# Nanobody variants against an Hpt domain-containing protein from Azohydromonas

Target, the Hpt domain-containing protein: MTRPDDRVPDAPPPAAGASAALLPVLDAASVQRLRELDPDGRNGLIARILDTFVESLVRHAREFAQARAAGDHDALRRVAHTLKSSSASVGALDLSRTCADVERRVREGDVAALDAPLDLLAAHLQRLLVLAGRAAADSR

Starting nanobody binder, numbered sequentially along its chain: QVQLQESGGGLVQPGGSLRLSCAASGSISGIALMGWYRQPPGKQREWVATIFFTGSTDYADSVKGRFAISRDNAKNTVYLQMNDLKPEDTAVYYCNAFGGRRNSWGQGTQVTVSS

This is the structural model for those sequences.
């Protein structure tokens, strides 16, 4: 059985999100701050935060790809802006720092050498999505 | 809700080729990656290949150089070109799509490599 409490037993709880597979690659101090908001994990807060984060990664990954194919630097800046803060809040610090670099470069007009930072951003997105996707594939 | 439909499986001799297709329909706007898994007889399901929203691809070591995954975005279809097939490639092949919380899976298509 699961933990007592606000689990009224009508239906089994939803399967743990694939998003927990991200925890080993997230910044430990950031994860600890999140755990303090839900001691003992009774409210499932971390799982919900990470599920929301992965859903945001999926949506922004599509926007990133579309913007990059179109050469739309302002759209790239907007995606980077959003991912910068959401990834920082969960401790995905490599992604957050790369997003900050892309946002800054576009804002300052430094767009001639943007391909390398964009490749790095895509690589960080890909790493996180692969972890979440393979964990989801291993659960039923 | 995403529906996945595989096709293209069959019986083939060693050294032969097959091309699998996976057509996606429904709420496909949320799919970030698609790929193929396979389940050999009596074994656990194993990852084969993935294609990302960027077009980048990745493969299991056992199939590198022989298999190629590709995507036709206009048709929302992913393909697995399988060349130089070996008896070890015998399995049910499953298409998979990941869009956040859960994978969507097809029904599977049988590939049998046998003399």
């Amino acid at each position: 059985m699961t933990r007592p409490d606000d689990r009224v037993p009508d239906a089994p709880p939803p399967a743990a999100g694939a998003s927990a597979a991200l925890l080993p690659v997230l910044d430990a101090a950031s994860v600890q701050r999140l755990r303090e908001l839900d001691p003992d994990g009774r409210n499932g807060l971390i799982a919900r935060i990470l599920d929301t984060f992965v859903e945001s990664l999926v949506r922004h990954a599509r926007e990133f790809a579309q913007a990059r194919a179109a050469g739309d630097h302002d759209a790239l800046r907007r995606v980077a802006h959003t991912l910068k803060s959401s990834s920082a809040s969960v401790g995905a610090l490599d992604l957050s720092r790369t997003c900050a670099d892309v946002e800054r470069r576009v804002r300052e007009g430094d767009v001639a050498a943007l391909d390398a930072p964009l490749d790095l951003l895509a690589a960080h997105l890909q790493r996180l999505l692969v972890l979440a996707g393979r964990a989801a594939a291993d659960s039923r | 809700q995403v529906q996945l439909q595989e096709s293209g499986g069959g019986l083939v001799q060693p050294g032969g080729s097959l091309r699998l297709s996976c057509a996606a329909s429904g709420s496909i706007s949320g799919i970030a990656l698609m790929g193929w898994y396979r389940q050999p007889p009596g074994k656990q399901r194993e990852w084969v290949a993935t294609i990302f929203f960027t077009g980048s691809t990745d493969y299991a070591d056992s199939v590198k150089g022989r298999f190629a995954i590709s995507r036709d975005n206009a048709k929302n279809t992913v393909y697995l070109q399988m060349n130089d097939l070996k008896p070890e490639d015998t399995a049910v092949y499953y298409c998979n799509a990941f869009g956040g919380r859960r994978n969507s899976w097809g029904q599977g298509t049988q590939v049998t490599v046998s003399s």

All structures and binding outcomes described here were computed rather than measured.

## Side chains of the three CDR loops

When S29→G/L33→D/G100→N was introduced into the binder, predicted binding weakened greatly relative to the starting design, which remained the reference. In CDR1 of the reference, S29 made a backbone hydrogen bond with target R62 and L33 packed against target L129, while G100 in CDR3 grazed target V54 and V58. The variant could not be docked reliably. A carboxylate facing a leucine was a plausible liability, although the mutations were not separated.

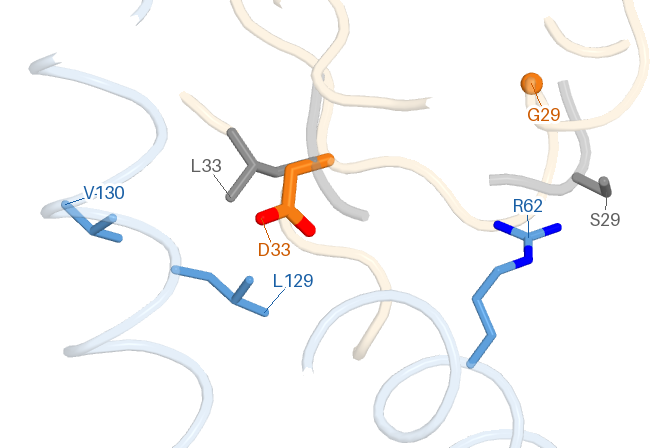
L33→D and S29→G, overlaid on the reference pose near target R62, L129 and V130, with old side chains gray, new ones orange and target residues blue. Throughout, dashed lines are the polar contacts of just the one model drawn; a bond that most other predictions lack is treated as absent in the text.

The binder bearing F52→M/F53→Q/R101→N was predicted to bind far worse than the reference, and its placement was uncertain. In CDR2, F52 had covered target Q126 and V130, and F53 had covered target A61, L125 and L129. R101 in CDR3 had lain against target D51 and E55, forming a salt bridge with D51. Two aromatic rings and a positive charge were removed together, and any of these losses could have mattered.

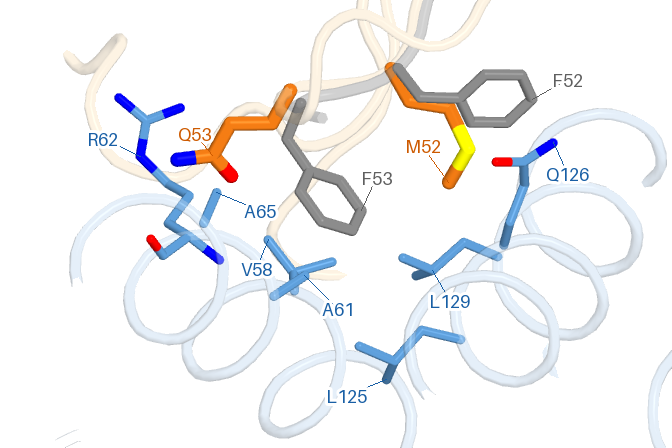
F53→Q and F52→M, overlaid on the reference pose near target A61, L125, Q126 and L129.

As a result of I28→W/T54→I/R101→H, much of the predicted affinity was lost, and no dependable complex emerged. Binder I28 (CDR1) had only brushed target R62, and binder T54 (CDR2) had been similarly marginal at target A122 and Q126. Histidine is shorter than arginine and mostly neutral, so it probably could not maintain the salt bridge to target D51. The added bulk at the other positions may also have contributed.

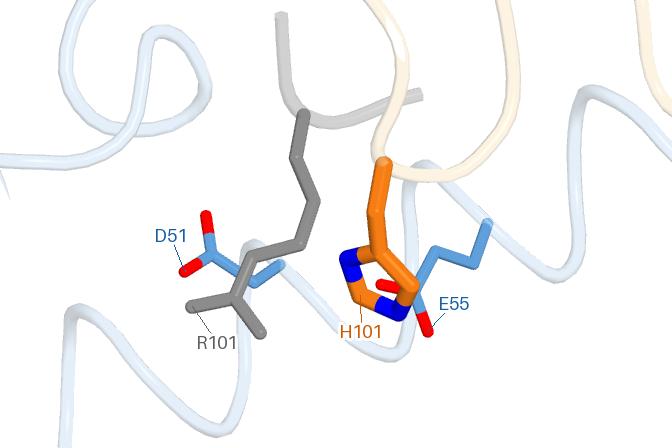
R101→H, overlaid on the reference pose beside target D51 and E55.

N96→Q/F98→L gave a worse predicted binder, with no well-defined pose. Within CDR3, N96 had scarcely reached target A137, whereas F98 had spread across target V54, A132, G133 and A136. Such small residues leave room for a broad ring, which leucine would be expected to fill less completely. F98→L was thus the likelier cause, though it was not tested alone.

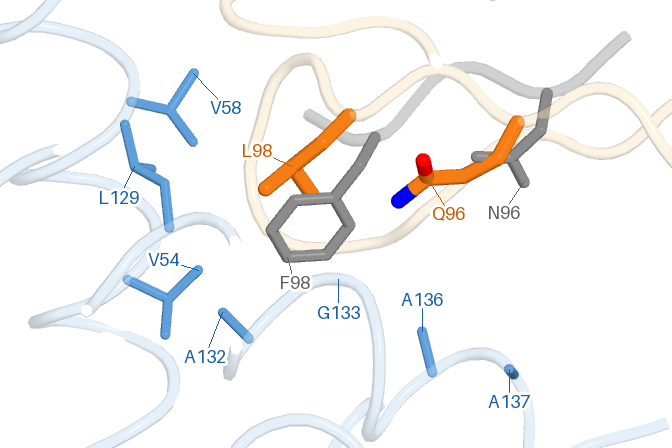
F98→L and N96→Q near target V54, A132, G133, A136 and A137.

## CDR2 around target Q126

With S56→G/G99→T introduced, predicted binding improved, and this variant became the reference. S56 in CDR2 had hydrogen-bonded to target Q126, which the glycine only skimmed. Position 99 in CDR3 stayed at the fringe of target V58. Nearby, binder F52 gained contact with target L129, and binder F53 exchanged L129 for target R62. The serine hydrogen bond was evidently dispensable, and the gain may have reflected a resettling of CDR2.

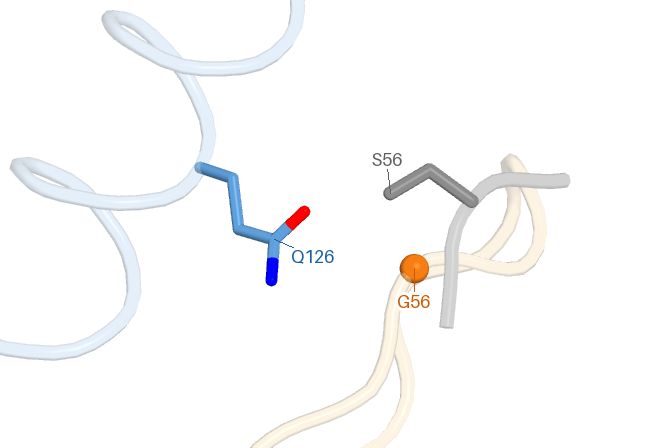
S56→G beside target Q126.

The binder bearing F52→L was predicted to bind far better than the reference and replaced it. Leucine packed against target Q126 and L129, just as phenylalanine had. Binder L33 now also reached target G133, and binder T50 met target V130. In exchange, the backbone hydrogen bond from binder S29 to target R62 disappeared, as did the contacts of binder F53 with target A65 and binder N103 with target A137. The smaller hydrophobic side chain may have let its neighbors settle closer to the target helix.

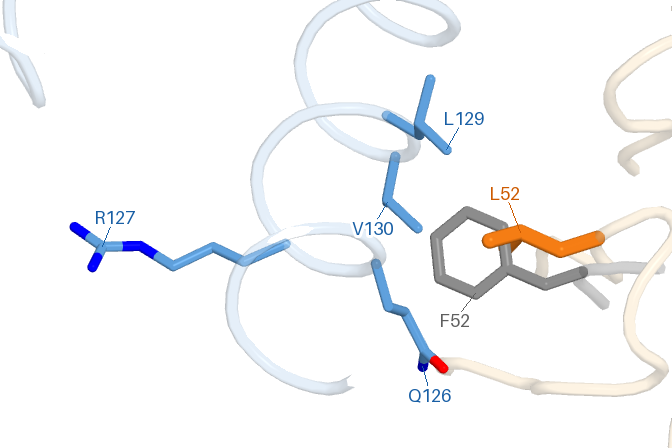
F52→L among target Q126, R127, L129 and V130.

## CDR3 and CDR1 along the target helices

As a result of G100→D alone, predicted affinity fell sharply, and the binder could no longer be placed with confidence. This CDR3 glycine had sat just within reach of target V54, E55 and V58. Aspartate would bring a negative charge close to E55 and a polar group close to the valines. The earlier variant containing neutral asparagine here had also fared badly, so limited space or a need for glycine's backbone flexibility was another possible explanation.

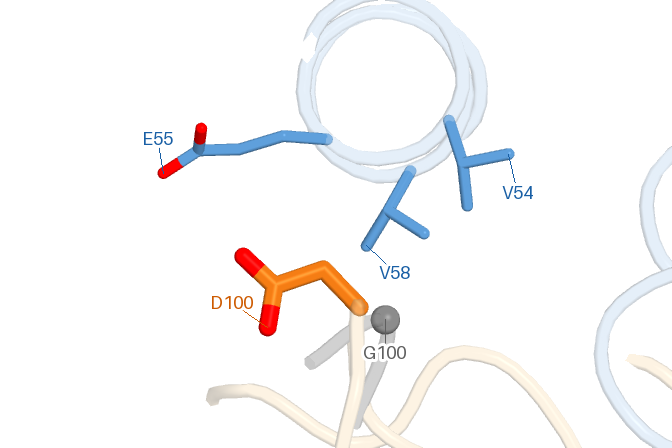
G100→D near target V54, E55 and V58.

S29→W/I31→Y/N103→W yielded a much worse predicted binder that lacked a reliable pose. In CDR1, S29 had lain at the edge of target R62, and I31 had made a backbone hydrogen bond with it. N103 in CDR3 had rested on target A136 and hydrogen-bonded to its backbone. The large aromatic side chains may have crowded these sites, but their individual effects were unresolved.

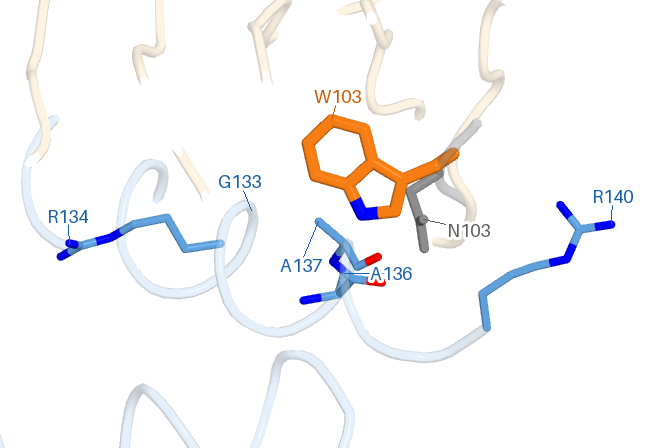
N103→W near target G133, R134, A136, A137 and R140.

When G30→S/M34→T/N103→S was introduced, predicted binding improved, and the variant was carried forward as the reference. In CDR1, position 30 remained peripheral to target R62, and position 34 had no persistent target contact before or after. Binder S103 kept the packing on target A136 but gave up the hydrogen bond. The contacts did not explain the gain, which could not be assigned to any one mutation.

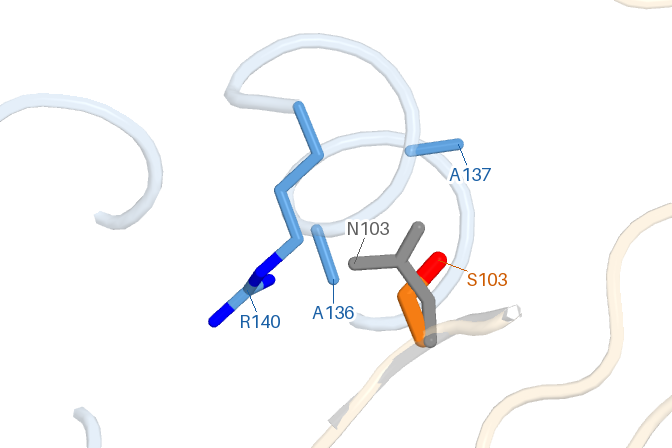
N103→S beside target A136, A137 and R140.

The binder bearing S29→T/L33→F was predicted to bind far more weakly than the reference, and its docking was uncertain. Binder S29 had made little contact with target R62, whereas binder L33 had fitted against target L129 and G133. A target glycine allows close approach to the helix backbone, and a rigid ring may have been too large for the space that leucine occupied. A contribution from S29→T could not be excluded.

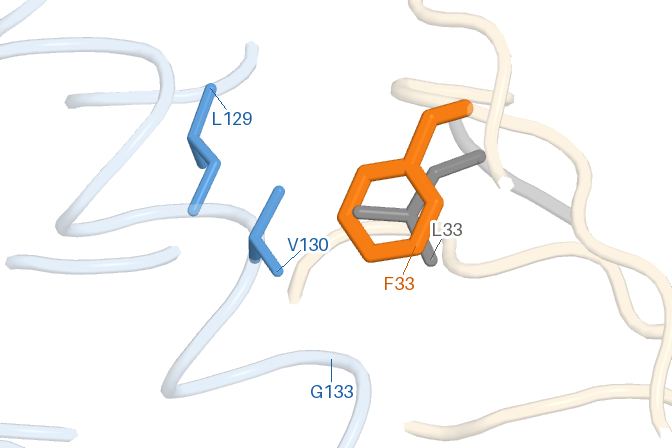
L33→F near target L129, V130 and G133.

As a result of T34→V/T99→G, predicted affinity was neither gained nor lost, and the reference was retained. Binder position 34 still made no lasting target contact, and position 99 still only grazed target V58. Binder S29 recovered its backbone hydrogen bond with target R62, while binder S103 left target A136. Both mutated positions appeared tolerant, which suggested that S56→G had mattered more than G99→T in their earlier pairing.

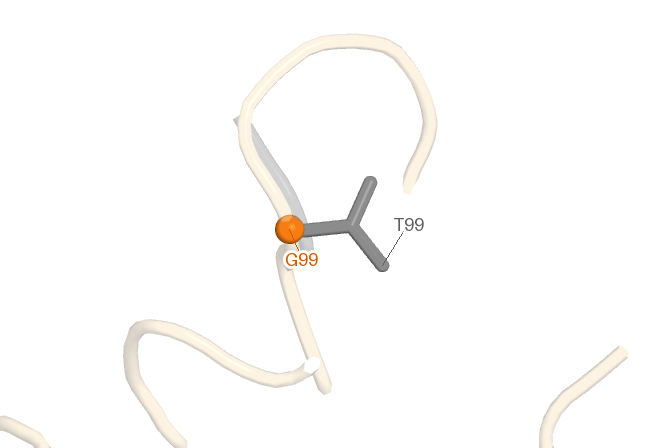
T99→G, with no target residue close enough to be drawn.

## Packing around target R62, V130 and A136

F53→L/S103→T produced a far worse predicted binder. Both new side chains kept their predecessors' partners: target A61 and R62 for binder position 53, and target A136 for position 103. However, binder I31 lost its backbone hydrogen bond with target R62, and binder T50 and D58 both lost target V130. A renewed backbone hydrogen bond from binder S29 to R62 and new packing of binder T54 on A61 apparently did not compensate.

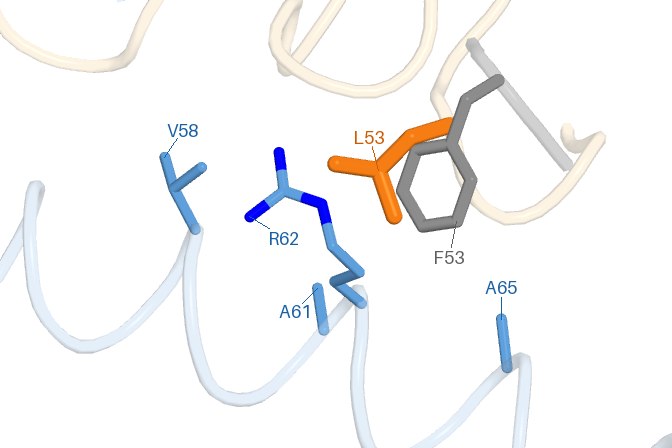
F53→L near target V58, A61, R62 and A65.

With T50→I/S103→V introduced, predicted binding weakened greatly. Binder I50 in CDR2 still packed on target V130, and binder V103 touched target A137 as well as A136, but binder D58 lost its contact with V130. These changes explained little of so large a drop. Like the preceding variant, this one placed a β-branched residue at position 103, which may have suited the loop poorly, although neither variant isolated that effect.

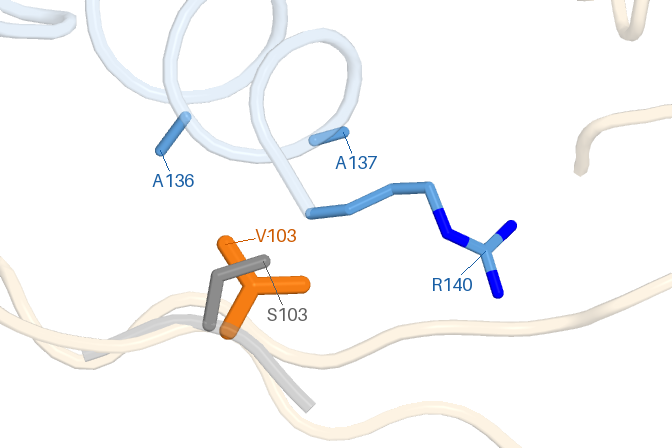
S103→V beside target A136, A137 and R140.

The binder bearing F53→V alone was predicted to bind worse than the reference. Valine still met target A61 and R62, and binder F98 gained a contact with target A18. As in the variant containing F53→L, binder I31 lost its hydrogen bond with target R62, and binder T50 and D58 lost target V130. The recurrence suggested that the phenylalanine ring, which can lie flat along an arginine side chain, helped to position the surrounding contacts.

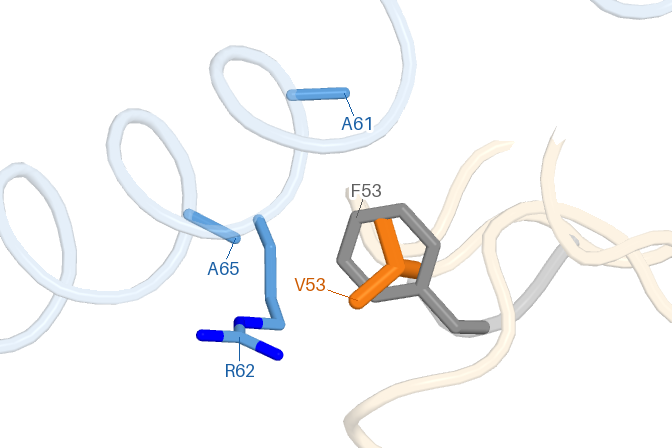
F53→V beside target A61, R62 and A65.

As a result of L33→R, predicted affinity dropped steeply. Arginine replaced the leucine's packing on target L129 and G133 with hydrogen bonds to the backbone of target L129 and A132, and with packing on target V130. Binder S30 gained a backbone hydrogen bond with target R62 and binder L52 reached V130, but binder F98 and S103 both lost target A136. The new hydrogen bonds probably could not offset placing a long, charged side chain on a nonpolar surface. Together with the aspartate and phenylalanine variants, this pointed to a need for a nonpolar residue of moderate size.

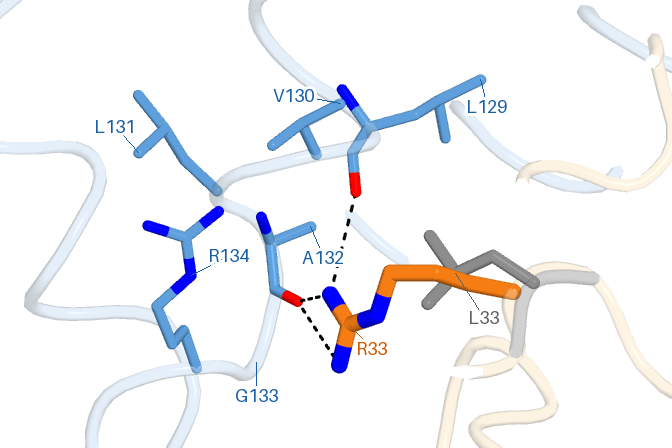
L33→R among target L129, V130, A132 and G133.

I31→D/A32→D/F53→L gave a much worse predicted binder. In CDR1, D31 lacked the backbone hydrogen bond to target R62, and D32 traded the alanine's packing on target V58 for a salt bridge with R62. Binder L53 retained R62 but not target A61, while binder L33 lost target G133 and binder D58 lost target V130. The salt bridge seemingly did not make up for the lost packing, although the shares of the aspartates and F53→L were not separable.

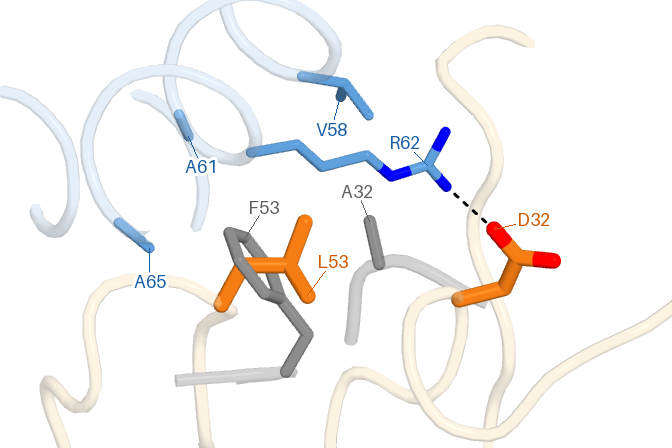
F53→L and A32→D near target V58, A61, R62 and A65.

## The whole interface

The best design carried G30→S/M34→T/F52→L/S56→G/G99→T/N103→S. It was predicted to bind far better than the starting nanobody, and its interface was modelled with confidence.

Final sequence: QVQLQESGGGLVQPGGSLRLSCAASGSISSIALTGWYRQPPGKQREWVATILFTGGTDYADSVKGRFAISRDNAKNTVYLQMNDLKPEDTAVYYCNAFTGRRSSWGQGTQVTVSS

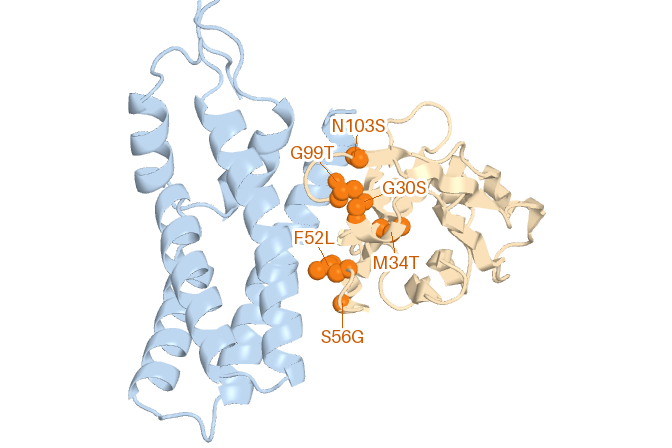
The final complex, with the target pale blue, the binder pale orange and side chains that differ from the start shown as orange spheres.

The predictions favored close, largely nonpolar packing along the target helix running from Q126 to A137. Leucine was preferred at binder position 33, against target L129 and G133, and at position 52, against target Q126 and L129, where it was the only single mutation to improve predicted binding. Binder F98 spread its ring over target V54, A132, G133 and A136. Binder W47, T50 and D58 gathered around target V130, and framework residues Y37 and W105 covered target A137.

On the neighboring target helix, the favored binder had an aromatic F53 against A61 and R62, a small A32 against V58, and a backbone hydrogen bond from I31 to R62. Its positively charged R101 paired with an acidic target residue, D51 at the start and E55 in the final model. Glycine was favored at binder position 100 and, on the evidence of combined mutations, at position 56, with serine at 103. Positions 34 and 99 tolerated the modest changes tried.

The predictions argued against charge or extra bulk at binder position 33, smaller aliphatic residues at 53 and aspartate at 100. Less directly, they disfavored replacing F98 or R101, acidic residues at 31 and 32, and bulky or β-branched residues at 103. New hydrogen bonds or salt bridges brought no predicted benefit where they came at the expense of nonpolar packing.